# Designing a minibinder for an NmrA-like domain-containing protein

The target is an NmrA-like domain-containing protein.

Target sequence: MQWTFVQPVGFMGNAIDNWQESIKKEGGVREFNGDSASAIIHEEDIAEVFVHVLTEDGHHEKLYTLTGPETLSIIDQVNIISEAIGKEIPFVELSKEEAIDKWKQEGYDDESIAFFIEMTTNTPEIGYTVLPTVEELTGRPAKTFKEWAKEHKSFFI

Starting binder: HKTLTVYKIIFEGETAYLDIKEEGGIKRSSIVPAAVLKLVVKKFRRLGVEIILDPKVSESDVN

Folding the sequences together gives this model.
């Protein structure tokens, strides 16, 4: 069986799952390691890469790592959302212990919590390295988080 | 212009594995997160690519 694997590093849409409720109901964001950065990718770019990979020859036995066009910290992402919705979003840095308690209350198991701590504390280089893969495969620049935030601002109002 | 024949979809955690029937056999691609599968199908349809589903593949998994 021939194969092609596509591995995005982090999804811009996670901002909805992570912060929609807190922004709408509390007007703020509480996170661990607000300086933790990643090269988050727009889900529409993932989908467009798949269109190319599934319709063009030459992609067999390839693994593609996909990133967005910018390395952004959690604080950067919150500030971009704040600009898109025209409202201040206070950021509260959680201690490790506070973050663990929050994730337990949200129903995450110990393995998931350990993974979240490891990824935000010791992010692998691939997670914060911008790669040209989206542009190389699609022929256009990857979408920015500022664009994503404009498109999705209604989720936070 | 193009037709994609979806033979099988396997959901495993946040990954969808998509088996496409092609000349010469079956090709597997991973889709992460699995929710992107619906965006992929939507983009194909917008571009005029016909999606044919094997009878065992549920339409609700791609719409």
């Amino acid at each position: 069986m021939q194969w092609t694997f596509v591995q995005p590093v982090g999804f811009m849409g996670n901002a909805i799952d992570n912060w929609q409720e807190s922004i709408k109901k509390e007007g703020g964001v509480r996170e661990f390691n607000g300086d933790s950065a990643s090269a988050i990718i727009h889900e529409e770019d993932i989908a467009e890469v798949f269109v190319h990979v599934l319709t063009e020859d030459g992609h067999h036995e390839k693994l593609y790592t996909l990133t967005g066009p910018e390395t952004l910290s959690i604080i950067d992402q919150v500030n971009i959302i704040s600009e898109a919705i025209g409202k201040e979003i206070p950021f509260v840095e959680l201690s490790k212990e506070e973050a663990i308690d929050k994730w337990k209350q949200e129903g995450y198991d110990d393995e998931s919590i350990a993974f979240f701590i490891e990824m935000t504390t010791n992010t692998p280089e691939i997670g914060y390295t911008v790669l040209p893969t989206v542009e190389e495969l699609t022929g256009r620049p990857a979408k920015t988080f500022k664009e994503w935030a404009k498109e999705h601002k209604s989720f936070f109002i | 212009h193009k037709t994609l024949t979806v033979y099988k979809i396997i959901f495993e955690g946040e990954t969808a594995y998509l088996d496409i029937k092609e000349e010469g056999g079956i090709k597997r691609s991973s889709i992460v997160p699995a929710a992107v599968l619906k965006l992929v199908v939507k983009k194909f349809r917008r571009l005029g690519v016909e999606i044919i589903l094997d009878p065992k593949v549920s339409e609700s998994d791609v719409n």

All structures and binding changes described here are computed predictions, not laboratory measurements.

## Trial 1: L4V

Does binding get worse or better with L4V?

Prediction: Much better, most likely.

On the binder's first strand, L4 rests against target L54, whereas valine only grazes target T55. Binder S30 gains contact with target F50 and L54, so the shorter side chain may let the sheet settle more favorably. This comes despite binder K2 losing its hydrogen bond to the target T55 backbone and binder E22 approaching the like-charged target D57. The variant becomes the incumbent, the design on which further replacements are made.

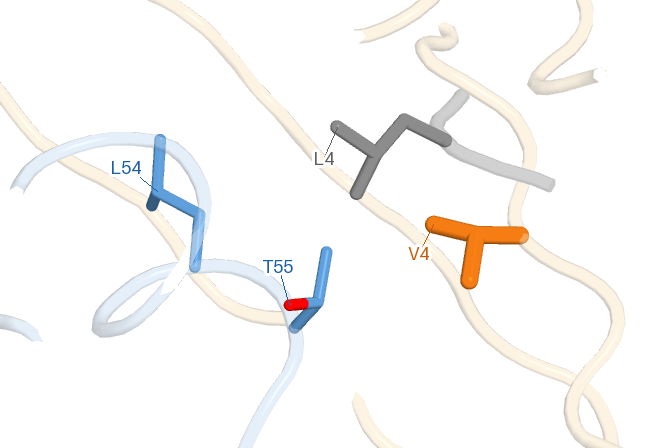
Binder replacement L4V, with the old side chain in gray, the new one in orange and target L54 and T55 in blue. Dashes in these pictures mark polar contacts in a single prediction; the text follows the consensus of the predictions, so the two can differ.

## Trial 2: L18G/I20M/L39F

Is L18G/I20M/L39F a downgrade from the incumbent?

Prediction: Yes, a large downgrade.

In the incumbent, second-strand L18 and I20 touch target L54, and helix residue L39 lies against target E43 and E44. The variant cannot be placed reliably on the target. Glycine removes a hydrophobic side chain and may weaken the strand, but its effect is not isolated.

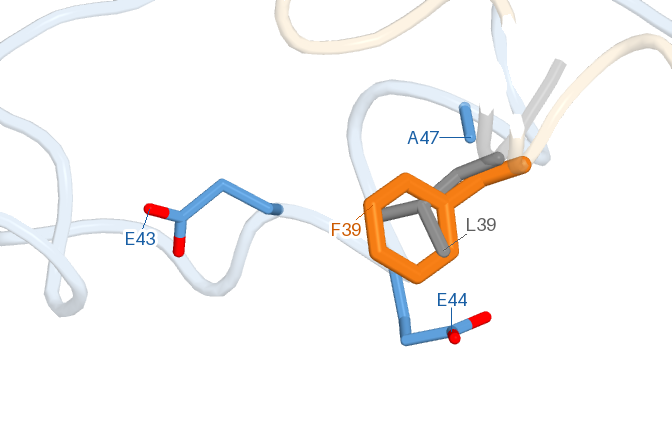
L39F near target E43, E44 and A47, with the variant laid onto the incumbent's pose.

## Trial 3: D19L

What happens to binding with D19L?

Prediction: It likely falls sharply.

Binder D19, on the second strand, only brushes target M1, yet exchanging its charge for hydrophobic leucine leaves no dependable model of the complex. So slight a contact does not explain the loss.

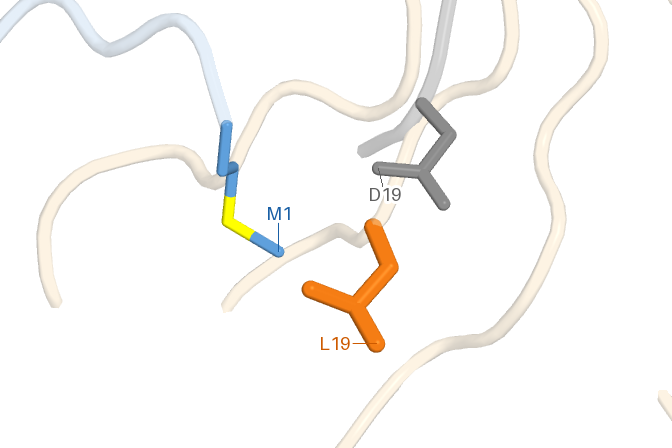
D19L beside target M1.

## Trial 4: L18Y/V32M/L39E

How would you describe the impact of L18Y/V32M/L39E on binding?

Prediction: Strongly negative, most likely.

Binder L18 meets target L54, third-strand V32 meets target F50, and binder L39 meets target E43 and E44. How the variant would sit is uncertain. Glutamate beside two target glutamates could be repelled, though the two larger side chains may also fit poorly.

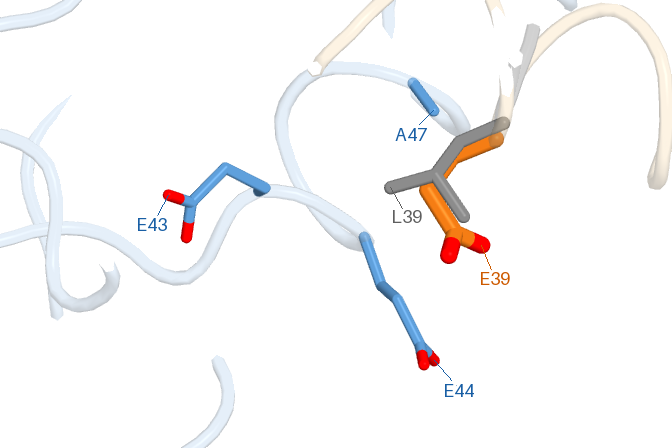
L39E beside target E43, E44 and A47.

## Trial 5: L18K/V32I/K43Y

Would L18K/V32I/K43Y tighten or loosen the grip on the target?

Prediction: Loosen it greatly.

On the binder's helix, K43 forms a salt bridge with target E44 and lies along target A47, E48 and V51. Tyrosine cannot form that bridge, L18K brings charge to a hydrophobic contact with target L54, and V32I adds bulk by target F50. No convincing bound arrangement emerges to separate these effects.

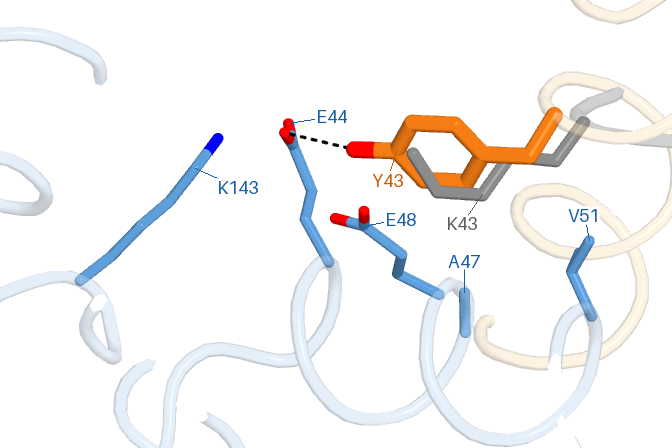
K43Y among target E44, A47, E48, V51 and K143.

## Trial 6: K43R

Is binding worse or better with K43R?

Prediction: Worse, most likely.

Arginine keeps lysine's contacts and adds a salt bridge to target E48. However, it also approaches the positive target R140, and binder S30 loses contact with target L54. These costs may outweigh the added bridge.

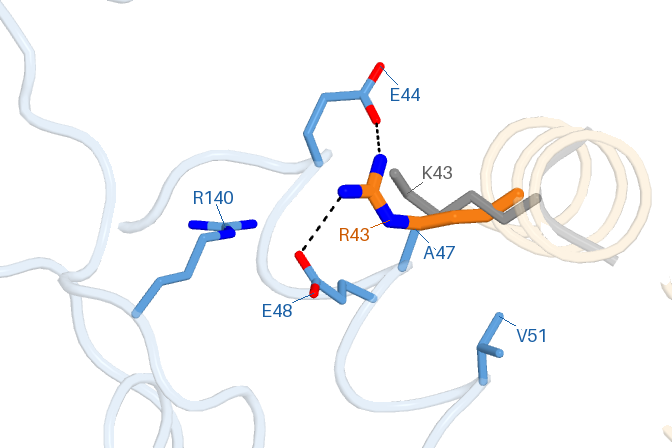
K43R with target E44, A47, E48, V51 and R140.

## Trial 7: F11H/K21F/N63Q

Should F11H/K21F/N63Q be considered a downgrade?

Prediction: No, a large upgrade.

Binder K21, on the second strand, has no lasting target contact, but phenylalanine there lies against target L54 and T55. Nearby, binder L18 gains target W3, binder I20 moves from target L54 to M1, and binder R28 hydrogen-bonds to the target L54 backbone. Binder S30 leaves target L54, and binder E22 no longer sits near target D57.

Binder positions 11 (first strand) and 63 (chain end) make no steady target contact before or after. Aromatic cover for target L54 is therefore a plausible explanation, although K21F is not tested alone. All three replacements join L4V in the new incumbent.

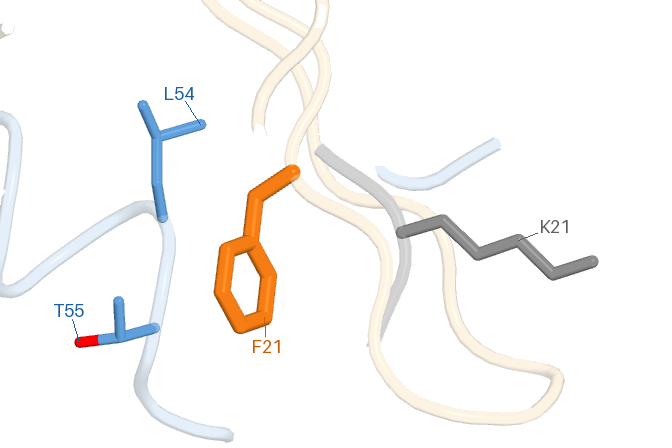
K21F beside target L54 and T55.

## Trial 8: A35W/L39R/V40F

What does A35W/L39R/V40F do to binding?

Prediction: It likely lowers it considerably.

In the binder's loop before the helix, A35 touches target F11, while tryptophan also reaches target P8, E43 and I46. On the helix, L39R adds a salt bridge to target E44, and V40F trades target A47 for L54 while keeping F50. Binder V36 shifts from target E43 to A47. The added bulk may disturb a close fit despite the new contacts.

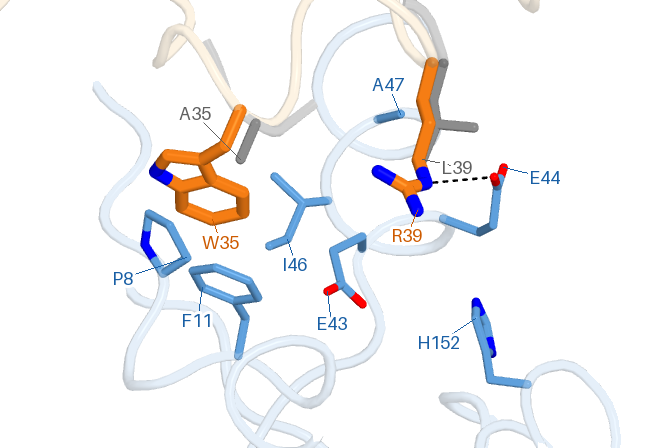
L39R and A35W with target residues including P8, F11, E43, E44 and I46.

## Trial 9: I20T/I31V/F44G

What is the impact of I20T/I31V/F44G?

Prediction: Very negative, most likely.

All three replacements shrink hydrophobic binder contacts: strand residues I20 and I31 touch target M1 and W3, respectively, and helix residue F44 covers target V51, L54 and T55. The variant's placement is unresolved. Losing the ring is a reasonable suspect, but the others could contribute.

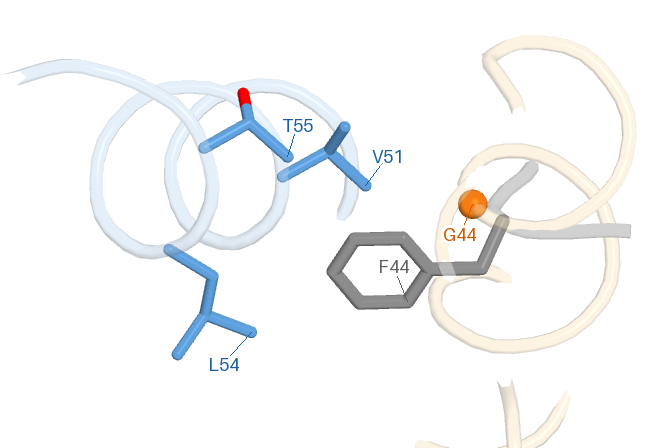
F44G opposite target V51, L54 and T55.

## Trial 10: L39M/K43Y/L47I

Does L39M/K43Y/L47I tighten or loosen the binder's hold?

Prediction: Neither, likely.

Along the binder's helix, L39M keeps target E43 and E44 and adds A47. K43Y retains target A47 and E48 but loses V51 and the E44 salt bridge, while binder position 47 stays at the fringe of the interface. The bridge seems dispensable in this combination. The incumbent stays.

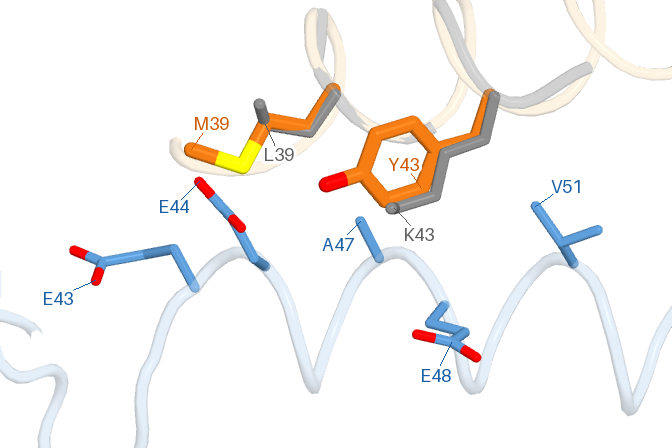
K43Y and L39M along target E43, E44, A47, E48 and V51.

## Trial 11: D19G/V40I/K43I

Does D19G/V40I/K43I make binding worse or better?

Prediction: Most likely neither.

Binder position 19 still only skims target L54, and V40I preserves contact with target A47 and F50. K43I gives up target E48 and the E44 salt bridge but keeps A47 and V51, suggesting that nonpolar contact can suffice here. These replacements are not carried forward.

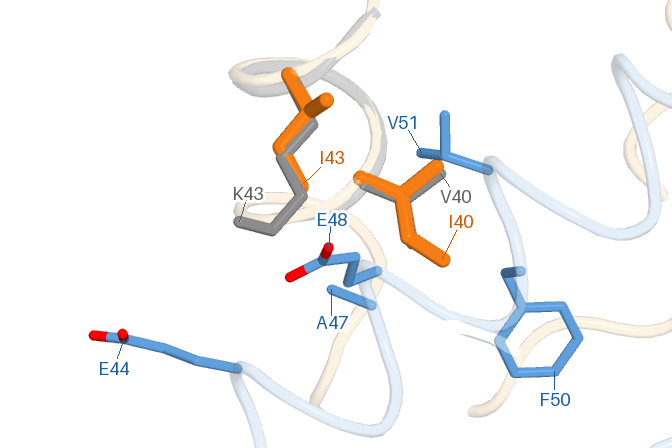
K43I and V40I with target E44, A47, E48, F50 and V51.

## Trial 12: V36Y

Does V36Y count as a downgrade from the incumbent?

Prediction: Yes, a downgrade.

Binder loop residue V36 nestles against target E43, I46 and F50. Tyrosine keeps the first two but exchanges F50 for target F11, which binder A35 stops touching. The ring may be too large for valine's niche, and new contacts from binder R28 to target D57 and binder S30 to target L54 apparently do not compensate.

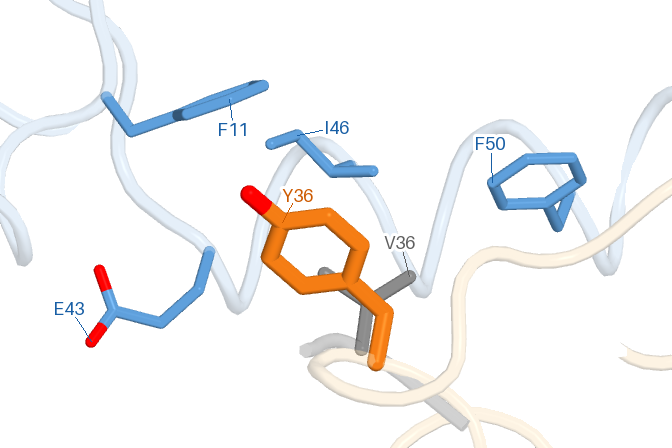
V36Y among target F11, E43, I46 and F50.

## Trial 13: I26Y/L39I/K43Y

What happens to binding in the I26Y/L39I/K43Y variant?

Prediction: It likely drops steeply.

On the binder's third strand, I26Y loses a faint contact with target Q2. L39I adds target A47, while K43Y loses both that residue and the salt bridge to target E44. Since K43Y is tolerated with different partners in trial 10, these modest contact changes do not identify the cause.

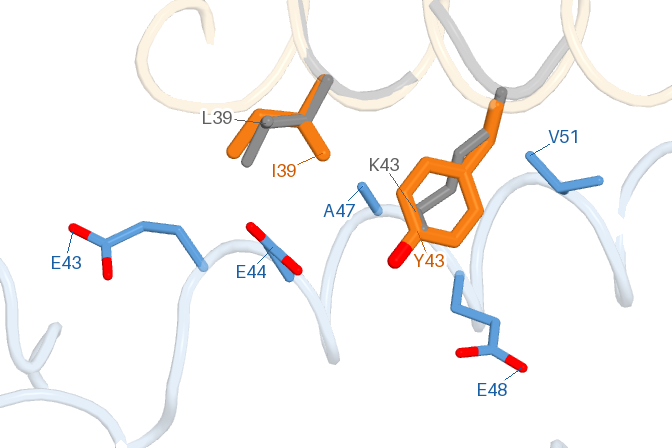
K43Y and L39I along target E43, E44, A47, E48 and V51.

## Trial 14: F44R

How would you describe the effect of F44R?

Prediction: Severely negative, most likely.

The ring of binder F44 covers a largely nonpolar patch formed by target V51, L54 and T55. With arginine as the only change, no trustworthy docking remains. The patch probably needs a hydrophobic partner and offers little to offset burying a charge.

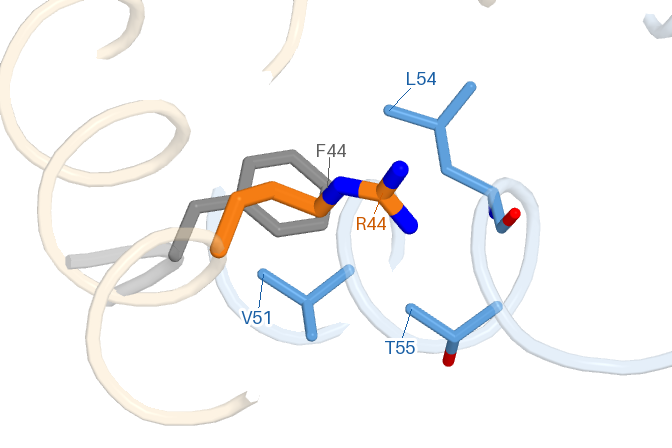
F44R opposite target V51, L54 and T55.

## Trial 15: S29I/S30L/V32L

Would the grip tighten or loosen with S29I/S30L/V32L?

Prediction: It would loosen substantially.

These replacements lie on the binder's third strand, which pairs with a target strand. S29I keeps the backbone pairing with target Q2 and T4 but loses target W3 and an additional hydrogen bond to the Q2 backbone. S30L loses a hydrogen bond to the target T4 backbone, though both new leucines still touch target F50. Binder L18, I20 and F21 also lose their respective contacts with target W3, M1 and L54. The small, hydrogen-bonding serines may suit this tight junction better.

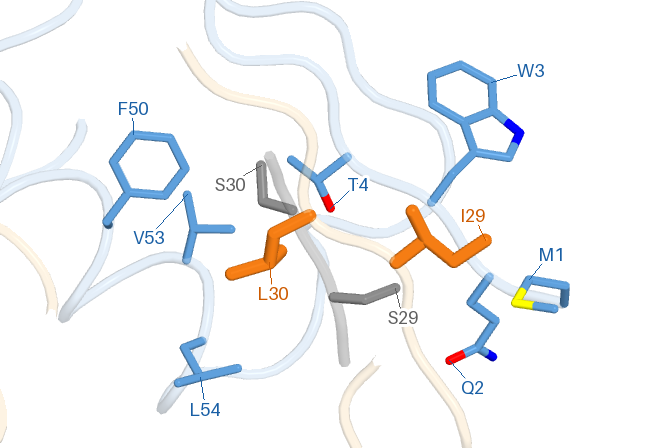
S29I and S30L with target residues including M1, Q2, W3, T4 and F50.

## Trial 16: D19G/F21L/F44K

Will binding be worse or better with D19G/F21L/F44K?

Prediction: Much worse, most likely.

Binder G19 stays peripheral, and binder L21 still reaches target L54 and T55. F44K, however, gives up the contacts with target V51, L54 and T55, and binder P33 and V36 come away from target F50. The result fits trial 14's suggestion that charge is unwelcome at binder position 44, though the other replacements may contribute.

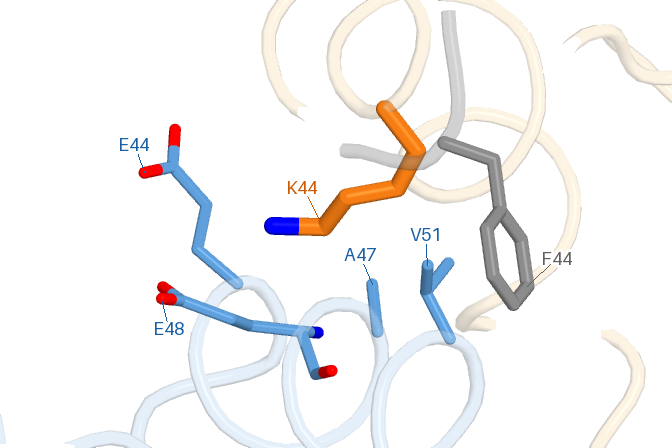
F44K near target E44, A47, E48 and V51, with the old binder laid onto the new pose.

## Trial 17: K2R/I20V/V36A

Is K2R/I20V/V36A a step down from the incumbent?

Prediction: Yes, a large step down.

On the binder's first strand, K2R gains target T55. I20V moves from target M1 to L54, and binder F21 loses target L54 and T55. V36A keeps target I46 but no longer reaches E43 or F50, so the loss may reflect poorer packing in both sheet and loop.

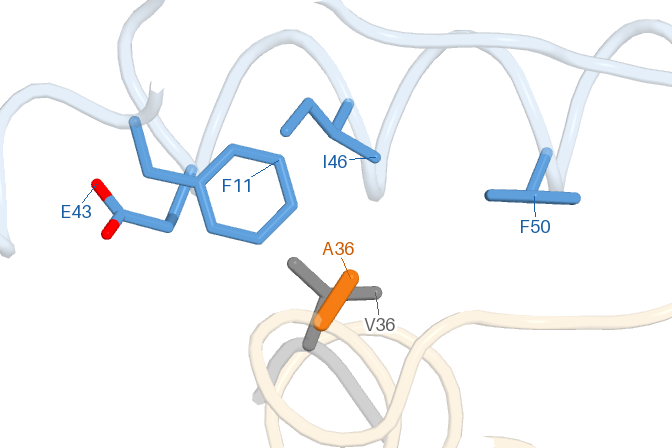
V36A among target F11, E43, I46 and F50.

## Trial 18: V36A

What happens to binding with V36A alone?

Prediction: It likely goes far down.

Alanine again retains only target I46, losing E43 and F50. The sheet's contacts shift too, with binder L18 leaving target W3 and binder F21 leaving target L54. This replacement alone suffices for a large predicted loss, probably because alanine underfills the niche.

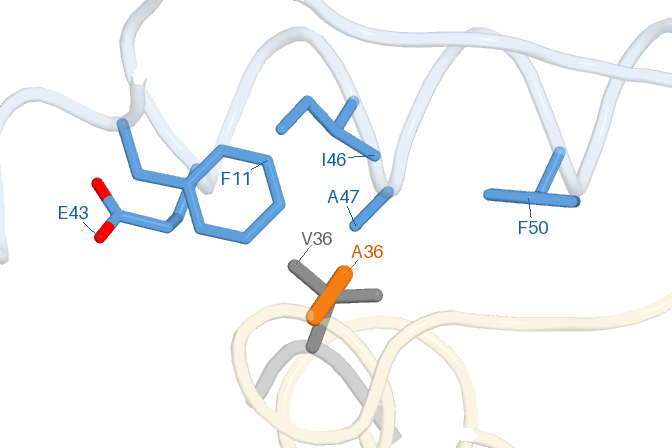
V36A with target F11, E43, I46, A47 and F50.

## Trial 19: L18S/V36Y/L39Q

What impact does L18S/V36Y/L39Q have on binding?

Prediction: A strongly negative one, most likely.

V36Y repeats its exchange of target F50 for F11. In addition, L18S leaves only a glancing contact with target W3, and L39Q keeps target E43 but loses E44. The setback exceeds that of V36Y alone, suggesting that one or both leucines provide useful packing.

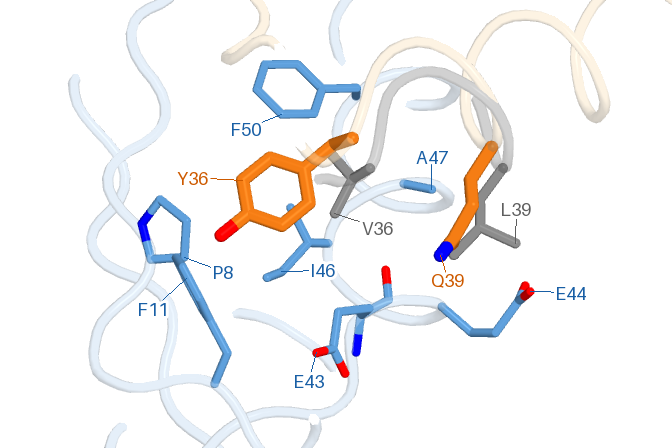
V36Y and L39Q with target residues including F11, E43, E44, I46 and F50.

## The final design and what the target wants

The best design carries L4V/F11H/K21F/N63Q, from trials 1 and 7. It is predicted to bind far better than the starting binder, with a confidently modelled interface.

Final binder: HKTVTVYKIIHEGETAYLDIFEEGGIKRSSIVPAAVLKLVVKKFRRLGVEIILDPKVSESDVQ

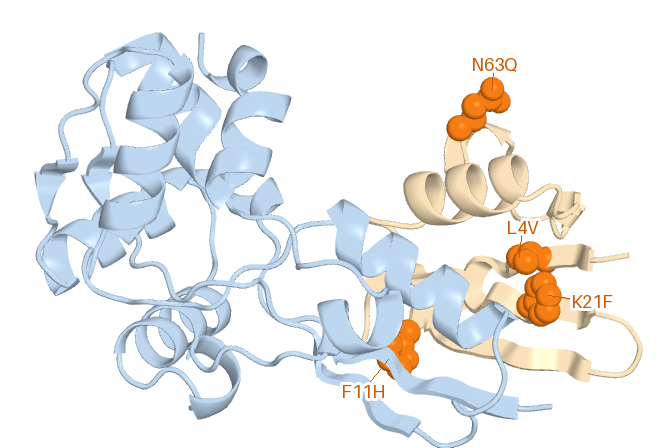
The final complex, with the target in pale blue, the binder in pale orange and side chains that differ from the start as orange spheres.

The predictions favor a binder that pairs a strand with target Q2 to T4 and covers the nonpolar face of the target helix from I46 to T55. Binder K27 and S29 supply the backbone pairing, while binder R28 hydrogen-bonds to the backbone of target L54 to E56 and forms a salt bridge with target D57. Serine appears preferable at binder positions 29 and 30, although neither is tested alone.

The clearest predicted needs are a large hydrophobic side chain at binder position 44 and a medium-sized one at 36, where valine beats both alanine and tyrosine. Valine is also favored over leucine at binder position 4. Combined trials tentatively support phenylalanine at 21, leucine at 18 and moderate hydrophobic side chains at 39 and 40. Binder position 43 can do without its salt bridge in some combinations.

The predictions argue against a positive charge at binder position 44, arginine at 43, leucine at 19, and enlarging 35, 39 and 40 together. Against this target, they favor a close fit of side-chain size over simply adding contacts or salt bridges.